# Fitting a minibinder to a PIN domain

The target, a bacterial PIN domain-containing protein, poses a problem of mixed chemistry: oily helical side chains lie beside charged groups, amides and exposed backbone. A binder must cover nonpolar surface without leaving polar groups cut off from both water and hydrogen-bond partners.

Target sequence: MIKRVFIDTDIILDVALAREPFFTASKIILAMAENNIIIGNISSNCVANIYYILRKSGGDNKARKFILNIVKYITVIVINHRNVLDSLRSKFSDFEDALQHSSAVENQCEYIITRNIEDYKNAKIKVLLPEEFIGMF

Starting minibinder, 91 residues: MLVVYEFDKEEDARRLKRALKERIGFISILLYNPEKKKYYILALIDKEEVERNLKEVKKVAKDEKGKLVEQAEGKEMLEAFFKFLYESILL

Predicted starting complex, target first:
């Protein structure tokens, strides 16, 4: 059965900004999504964050072009009213991570792929580093 | 585990990609290396399923005359996968 995963913002930024030493594993995660080895998901608030970071580094045109390309194979999932309420009531220390987790749970993601494992210690979904996820193959 | 099959012709590589999906429900990656003018089918097999799925993938690939050019796991898998992605165009 194909694995549904939530991809943390930093994984996408590692690729977009060629951030070493993280680039290789993060690139493989995106390639797996592009080739339908996994169903990759990001939340709509993550897209906003990616846009503004990329706009600052390389300008509006490059940011839009990058995002238009990745959403061809990564699903943008909704942050809804319930996700906000769940997040406000949660034990997550970072509110944005709480929103992402709630949306990922609602959209049946089996894994959250992130470099920040500690930020997701209260997660209901299994949380893996990119290398750990790839190591499952 | 990563296993990679090489082909001279796109139609032959697409035949293997189609056969993997139709016969065993296995999704694979099709790449083209413009420097070598070769087509590649990459099969990324779940570690927990290697015993069964590796045999089935190899059986289908043999039937479709695939030339095995890479078999890697662990750290070598990461390096090989990235190398093929870097050198090739997704089709």
């Amino acid at each position: 059965m194909i694995k549904r995963v939530f991809i943390d913002t930093d994984i996408i930024l590692d690729v977009a900004l060629a951030r070493e030493p993280f680039f290789t594993a993060s690139k493989i995660i995106l390639a797996m999504a592009e080739n339908n080895i996994i169903i990759g998901n990001i939340s709509s608030n993550c897209v906003a964050n990616i846009y503004y970071i990329l706009r600052k580094s390389g300008g509006d045109n490059k940011a839009r072009k990058f995002i238009l390309n990745i959403v061809k194979y990564i699903t943008v999932i909704v942050i809804n009213h319930r996700n906000v309420l769940d997040s406000l009531r949660s034990k997550f220390s970072d509110f944005e991570d709480a929103l992402q987790h709630s949306s990922a749970v609602e959209n049946q993601c089996e894994y959250i792929i992130t470099r920040n494992i500690e930020d997701y210690k209260n997660a209901k979904i299994k949380v893996l580093l990119p290398e750990e996820f790839i190591g499952m193959f | 585990m990563l296993v990679v099959y090489e082909f001279d012709k796109e139609e032959d590589a697409r035949r293997l990609k189609r056969a993997l999906k139709e016969r065993i429900g296995f999704i694979s990656i099709l790449l083209y290396n413009p420097e070598k003018k070769k087509y590649y089918i990459l099969a990324l097999i779940d570690k927990e399923e290697v015993e069964r799925n590796l045999k089935e993938v190899k059986k289908v690939a043999k039937d479709e005359k695939g030339k095995l050019v890479e078999q890697a796991e662990g750290k070598e898998m990461l390096e090989a996968f990235f190398k093929f992605l870097y050198e090739s165009i997704l089709l």

Every structure here, like every gain, loss or tie, is a computational estimate rather than a measurement. Each round makes one substitution in the parent, the best binder so far, and only improvements are carried forward.

## Round 1: leucine 85 to phenylalanine

Binder Leu85, in helix 3, rests on target Ala31. Does phenylalanine improve this binder?

Prediction: It appears not; binding worsens. The variant cannot be placed reliably on the target, so contacts offer no explanation.

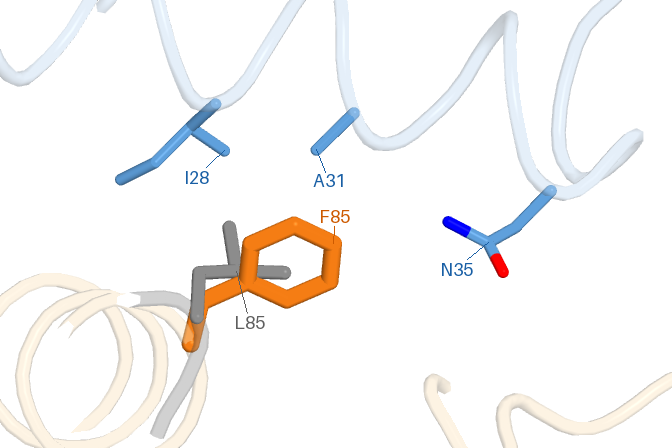
Leucine 85 (gray) to phenylalanine (orange), with target Ile28, Ala31 and Asn35 (blue). Throughout, dashed lines are the polar contacts of just the one model drawn; a bond that most other predictions lack is treated as absent in the text.

## Round 2: aspartate 46 to leucine

Binder loop residue Asp46 forms a salt bridge with target Lys3 and touches Phe137. Is leucine's expected effect on affinity enhancing, neutral or detrimental?

Prediction: Enhancing, and Leu46 is kept. It packs against target Lys3, Met136 and Phe137, while binder Lys47 also reaches Phe137. In this parent, nonpolar contact apparently outweighs the charge pair.

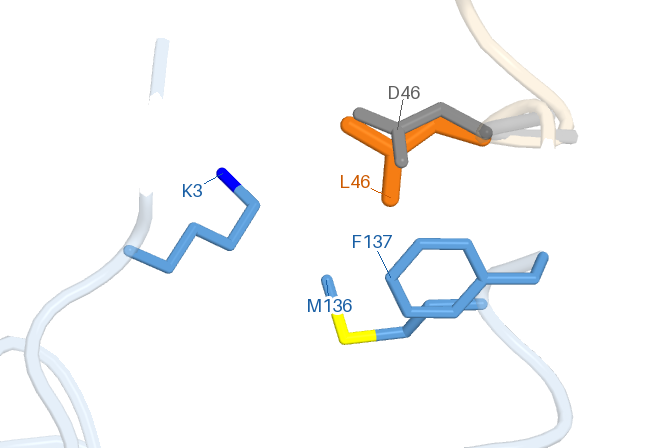
Aspartate 46 to leucine, with target Lys3, Met136 and Phe137.

## Round 3: leucine 46 to phenylalanine

Say we put phenylalanine where binder Leu46 meets target Lys3, Met136 and Phe137. Gain, loss or no real change in modelled binding?

Prediction: Loss. Those contacts persist, but binder Ile27 leaves target Ile2. The rigid ring may fit awkwardly.

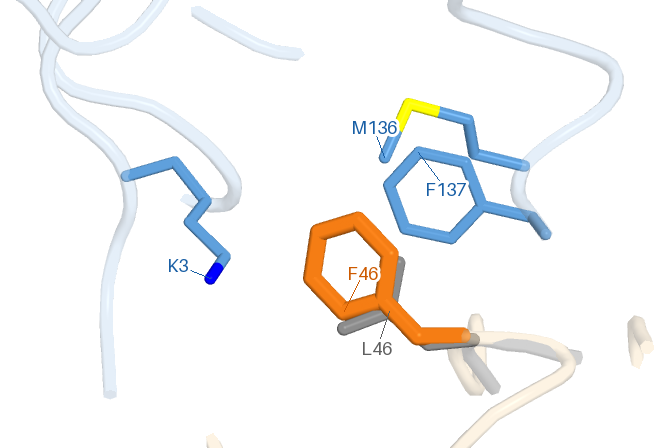
Leucine 46 to phenylalanine, with target Lys3, Met136 and Phe137.

## Round 4: leucine 85 to phenylalanine

With Leu46 in place, binder Leu85 still touches target Ala31. Is this parent improved by phenylalanine?

Prediction: It appears not; binding weakens. The ring reaches target Lys27, Ile28 and Ala31, and binder Ile27 trades target Ile2 for Ile37. Binder Phe81 and Leu90 lose target Met32 and Asn35, respectively, suggesting that the bulk unsettles this parent's packing.

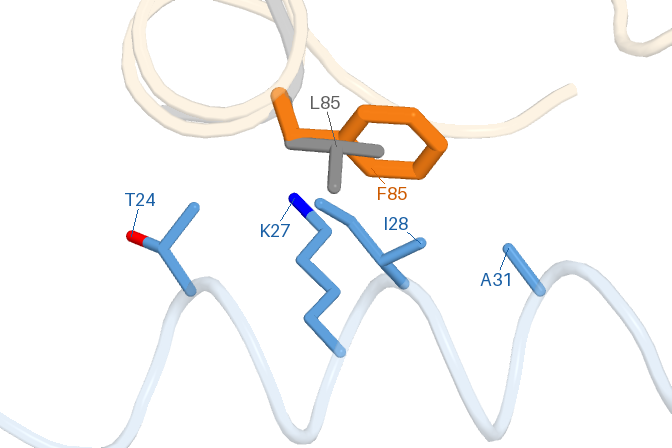
Leucine 85 to phenylalanine, the old binder overlaid on the new pose, with target Thr24, Lys27, Ile28 and Ala31.

## Round 5: phenylalanine 81 to leucine

Binder Phe81, in helix 3, covers target Ile28 and Met32. How would you classify leucine here: enhancing, neutral or detrimental?

Prediction: Neutral, so Phe81 stays. Leucine touches only target Ile28, suggesting that this position's Met32 contact is dispensable.

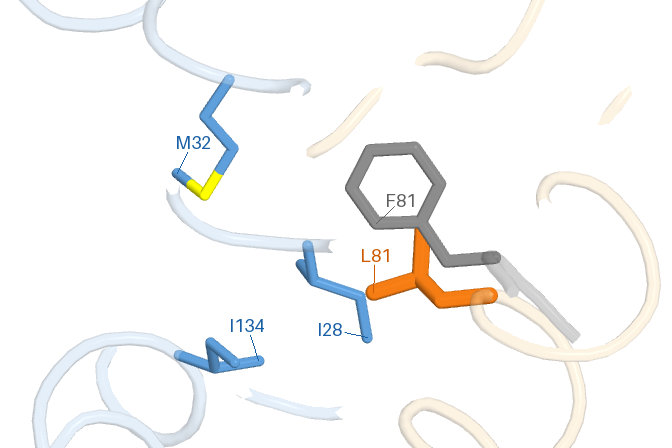
Phenylalanine 81 to leucine, with target Ile28, Met32 and Ile134.

## Round 6: leucine 46 to glutamine

Suppose glutamine replaces binder Leu46 against target Lys3, Met136 and Phe137. Gain, loss or no real change?

Prediction: Loss. Only the Phe137 contact survives. A neutral amide probably offers neither leucine's oily surface nor aspartate's charge pairing.

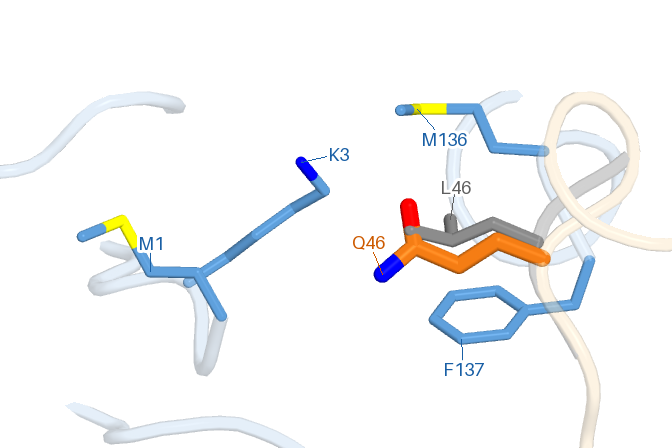
Leucine 46 to glutamine, with target Met1, Lys3, Met136 and Phe137.

## Round 7: leucine 46 to methionine

Binder Leu46 lies against target Lys3, Met136 and Phe137. Does methionine improve the binder?

Prediction: It appears not; little changes. All three contacts remain, and binder Ile27 adds target Ile37. One flexible nonpolar chain seems able to replace another.

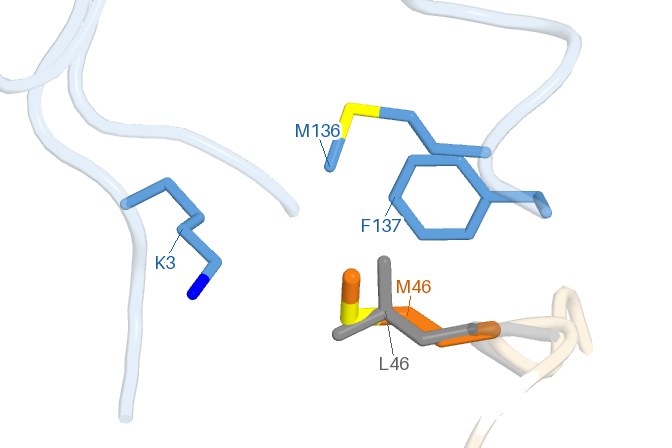
Leucine 46 to methionine, with target Lys3, Met136 and Phe137.

## Round 8: isoleucine 45 to tyrosine

Binder Ile45, in strand 3, only grazes target Phe137. Is tyrosine enhancing, neutral or detrimental for computed affinity?

Prediction: Strongly detrimental. No dependable bound arrangement emerges. The large ring might disrupt the binder's own packing, though no contacts confirm this.

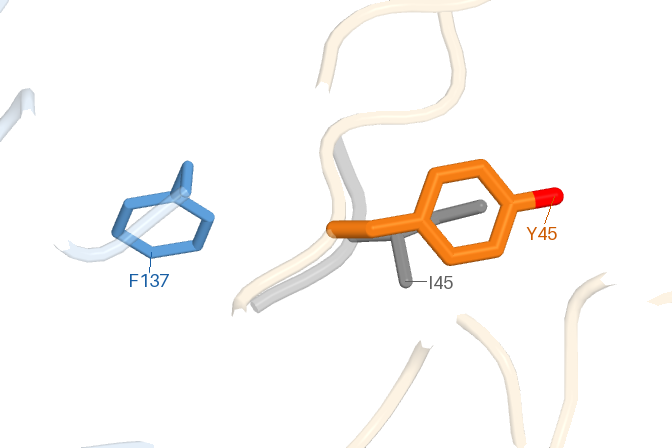
Isoleucine 45 to tyrosine, the variant overlaid on the parent's pose, with target Phe137.

## Round 9: isoleucine 27 to asparagine

Binder Ile27, in a loop, leans on target Ile2. Say we introduce asparagine: gain, loss or no real change?

Prediction: Gain, and Asn27 joins the parent. It nestles against target Asn36 and hydrogen-bonds to its backbone. This polar match seemingly compensates for binder Leu44 losing target Met32, and binder Leu90 losing target Glu34 and Asn35.

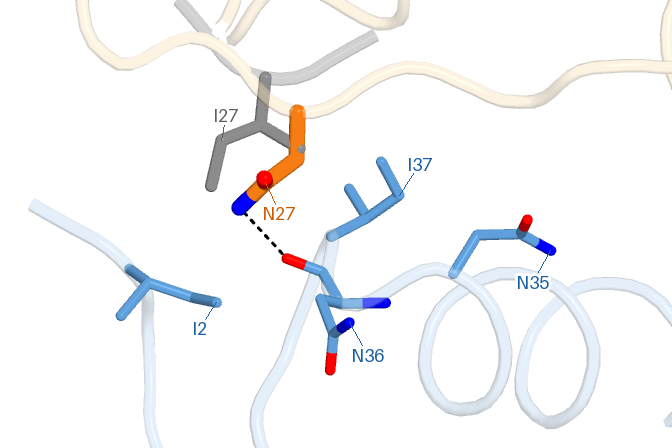
Isoleucine 27 to asparagine, with target Ile2, Asn35, Asn36 and Ile37.

## Round 10: glutamate 73 to threonine

Binder loop residue Glu73 makes no lasting contact with the target. Is the binder improved by threonine?

Prediction: It appears not; binding stays about the same. Threonine also lacks a steady partner, which probably explains the tie.

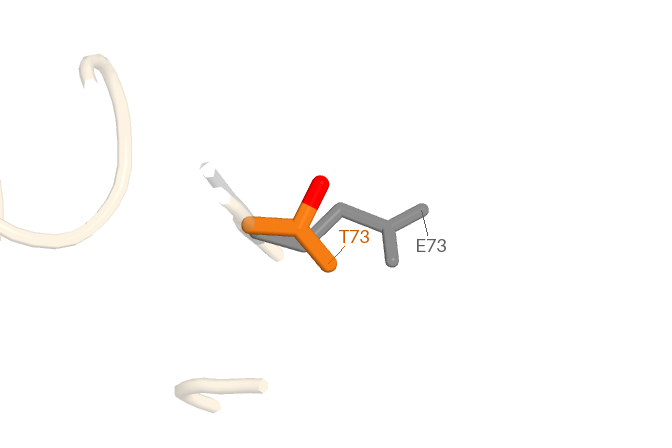
Glutamate 73 to threonine, with no target residue near enough to draw.

## Round 11: serine 28 to leucine

Binder loop residue Ser28 brushes target Asn35 and Ile37. Is leucine's effect enhancing, neutral or detrimental?

Prediction: Detrimental, by a wide margin. Leucine touches the same residues just as lightly, so contacts leave the drop unexplained. The loop may need a small or polar residue.

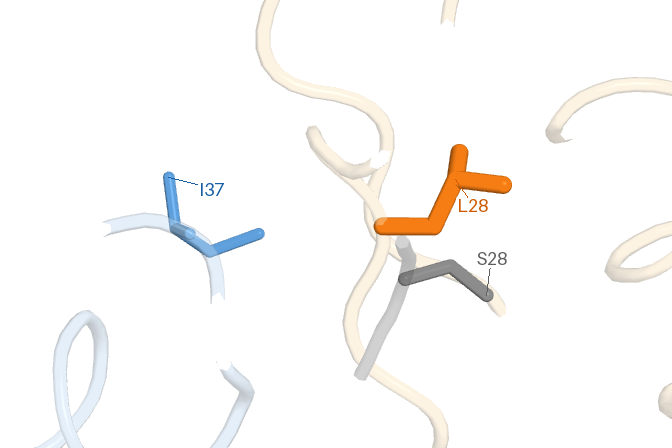
Serine 28 to leucine, with target Ile37.

## Round 12: leucine 46 to aspartate

Binder Leu46 contacts target Lys3, Met136 and Phe137. Say we restore aspartate now that the parent carries Asn27. Gain, loss or no real change?

Prediction: No real change, so Leu46 stays. Aspartate makes only the Lys3 salt bridge. Binder Leu44 trades target Ile37 for Met32, while binder Leu78 and Phe81 lose target Ile28 and Met32, respectively. Charge pairing and packing seem evenly matched in this parent.

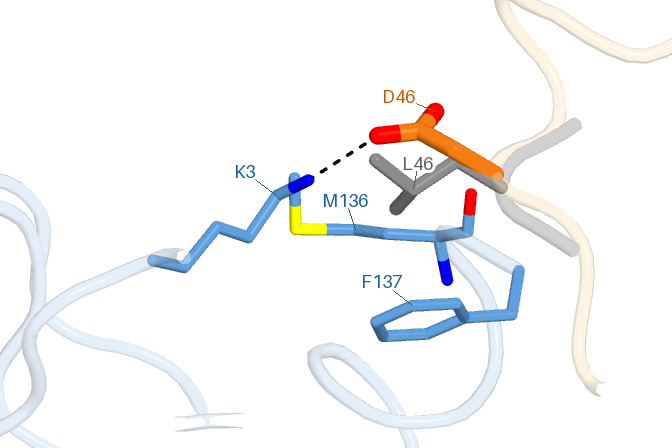
Leucine 46 to aspartate, with target Lys3, Met136 and Phe137.

## Round 13: phenylalanine 82 to isoleucine

Binder Phe82, in helix 3, sits on target Phe23 and Thr24. Does isoleucine improve the binder?

Prediction: It appears not; the two are about level. Isoleucine retains only Thr24, and binder Leu44, Leu78 and Phe81 lose target Ile37, Ile28 and Met32, respectively. The lost contacts may contribute little.

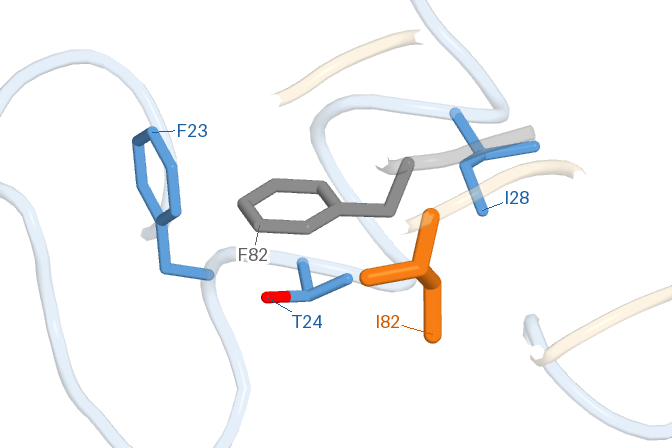
Phenylalanine 82 to isoleucine, with target Phe23, Thr24 and Ile28.

## Round 14: methionine 1 to tryptophan

Binder Met1, in strand 1, shares a backbone-to-backbone hydrogen bond with target Phe137. Is tryptophan enhancing, neutral or detrimental?

Prediction: Detrimental. The bond, which needs no particular side chain, persists, so the contacts do not reveal the cause.

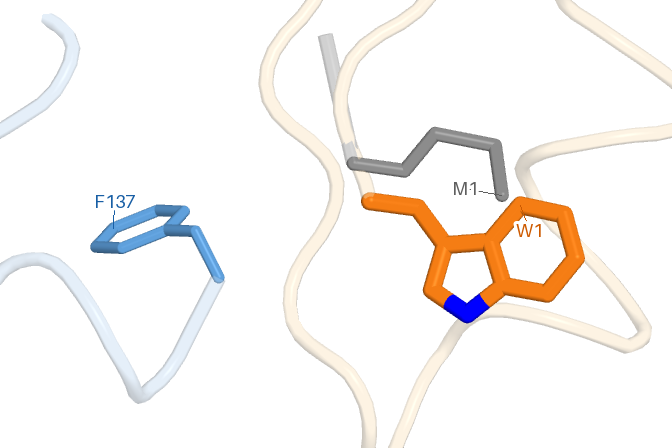
Methionine 1 to tryptophan, with target Phe137.

## Round 15: leucine 85 to phenylalanine

In the parent carrying Asn27, binder Leu85 touches target Ile28 and Ala31. Suppose we install phenylalanine: gain, loss or no real change?

Prediction: Gain, and Phe85 is kept. Its partners are unchanged, but binder Lys17 now hydrogen-bonds to target Asn35. Binder Leu44 shifts from target Ile37 to Met32, binder Phe81 shifts from target Met32 to Ile134, and binder Leu78 loses target Ile28. Only Asn27 distinguishes this parent from that of round 4, so it may seat the binder in a way that accommodates the ring.

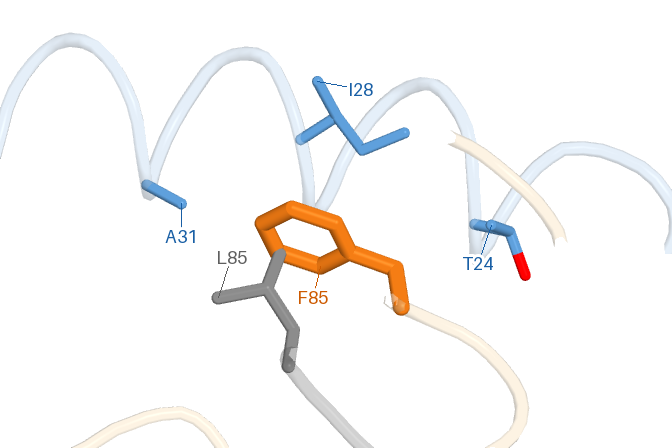
Leucine 85 to phenylalanine, with target Thr24, Ile28 and Ala31.

## Round 16: phenylalanine 81 to leucine

Binder Phe81, one helical turn from Phe85, now meets target Ile28 and Ile134. Is this binder improved by leucine?

Prediction: It appears so, and Leu81 is kept. It touches only target Ile28; binder Ile29 gains target Ala31, and binder Phe82 loses target Ile134. Neutral in round 5, the smaller side chain may now relieve crowding beside the new ring.

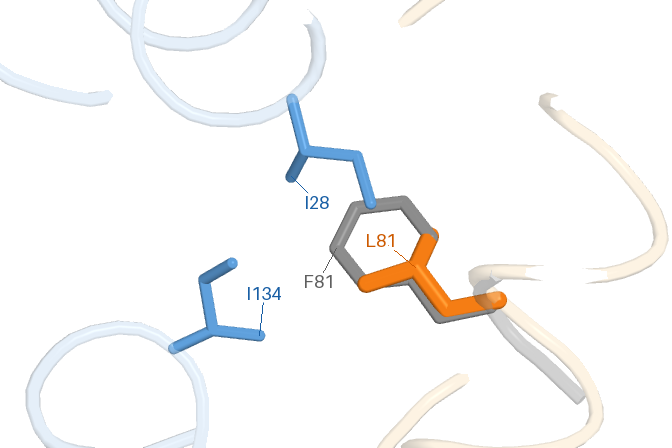
Phenylalanine 81 to leucine, with target Ile28 and Ile134.

## Round 17: isoleucine 45 to methionine

Binder Ile45 still makes only glancing contact with target Phe137. Is methionine enhancing, neutral or detrimental?

Prediction: Neutral, so Ile45 stays. Methionine likewise skims Phe137, and binder Ile29 loses target Ala31. A flexible chain may fit where tyrosine's ring does not.

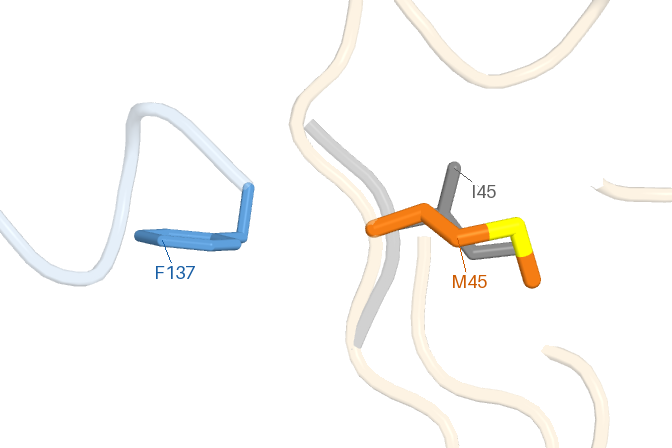
Isoleucine 45 to methionine, with target Phe137.

## What this target wants from a binder

The best design comes from round 16 and is predicted to be far better than the start, with a confidently modelled interface. It combines isoleucine 27 to asparagine, aspartate 46 to leucine, phenylalanine 81 to leucine and leucine 85 to phenylalanine.

Final sequence: MLVVYEFDKEEDARRLKRALKERIGFNSILLYNPEKKKYYILALILKEEVERNLKEVKKVAKDEKGKLVEQAEGKEMLEALFKFFYESILL

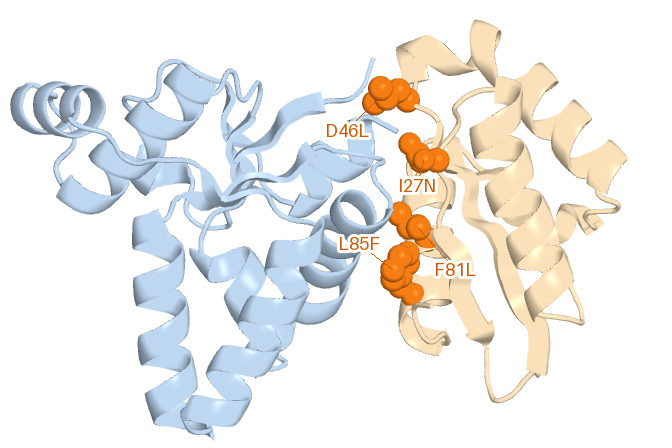
The final complex, with the target pale blue, the binder pale orange and side chains that differ from the start as orange spheres.

The predictions favor a nonpolar face on binder helix 3, where Met77 and Leu78 cover target Ile134, and binder Leu81, Phe82 and Phe85 gather around target Ile28. Context matters: binder Phe85 helps only once Asn27 is present, and Leu81 helps in the parent carrying both.

Near the target's terminal Phe137, they favor aliphatic packing from binder Leu44 and leucine or methionine at 46, although aspartate ties with leucine in a parent with Asn27. Binder Met1 and Lys47 hydrogen-bond to the target backbone here, and binder Glu48 pairs with target Lys3. Around target Asn35 and Asn36, the favored partners are polar, binder Lys17 and Asn27, with Ile29 packing alongside.

The predictions argue against phenylalanine or glutamine at binder position 46, tryptophan at 1, and especially leucine at 28 or tyrosine at 45. Even positions that scarcely reach the target can be costly places to add bulk.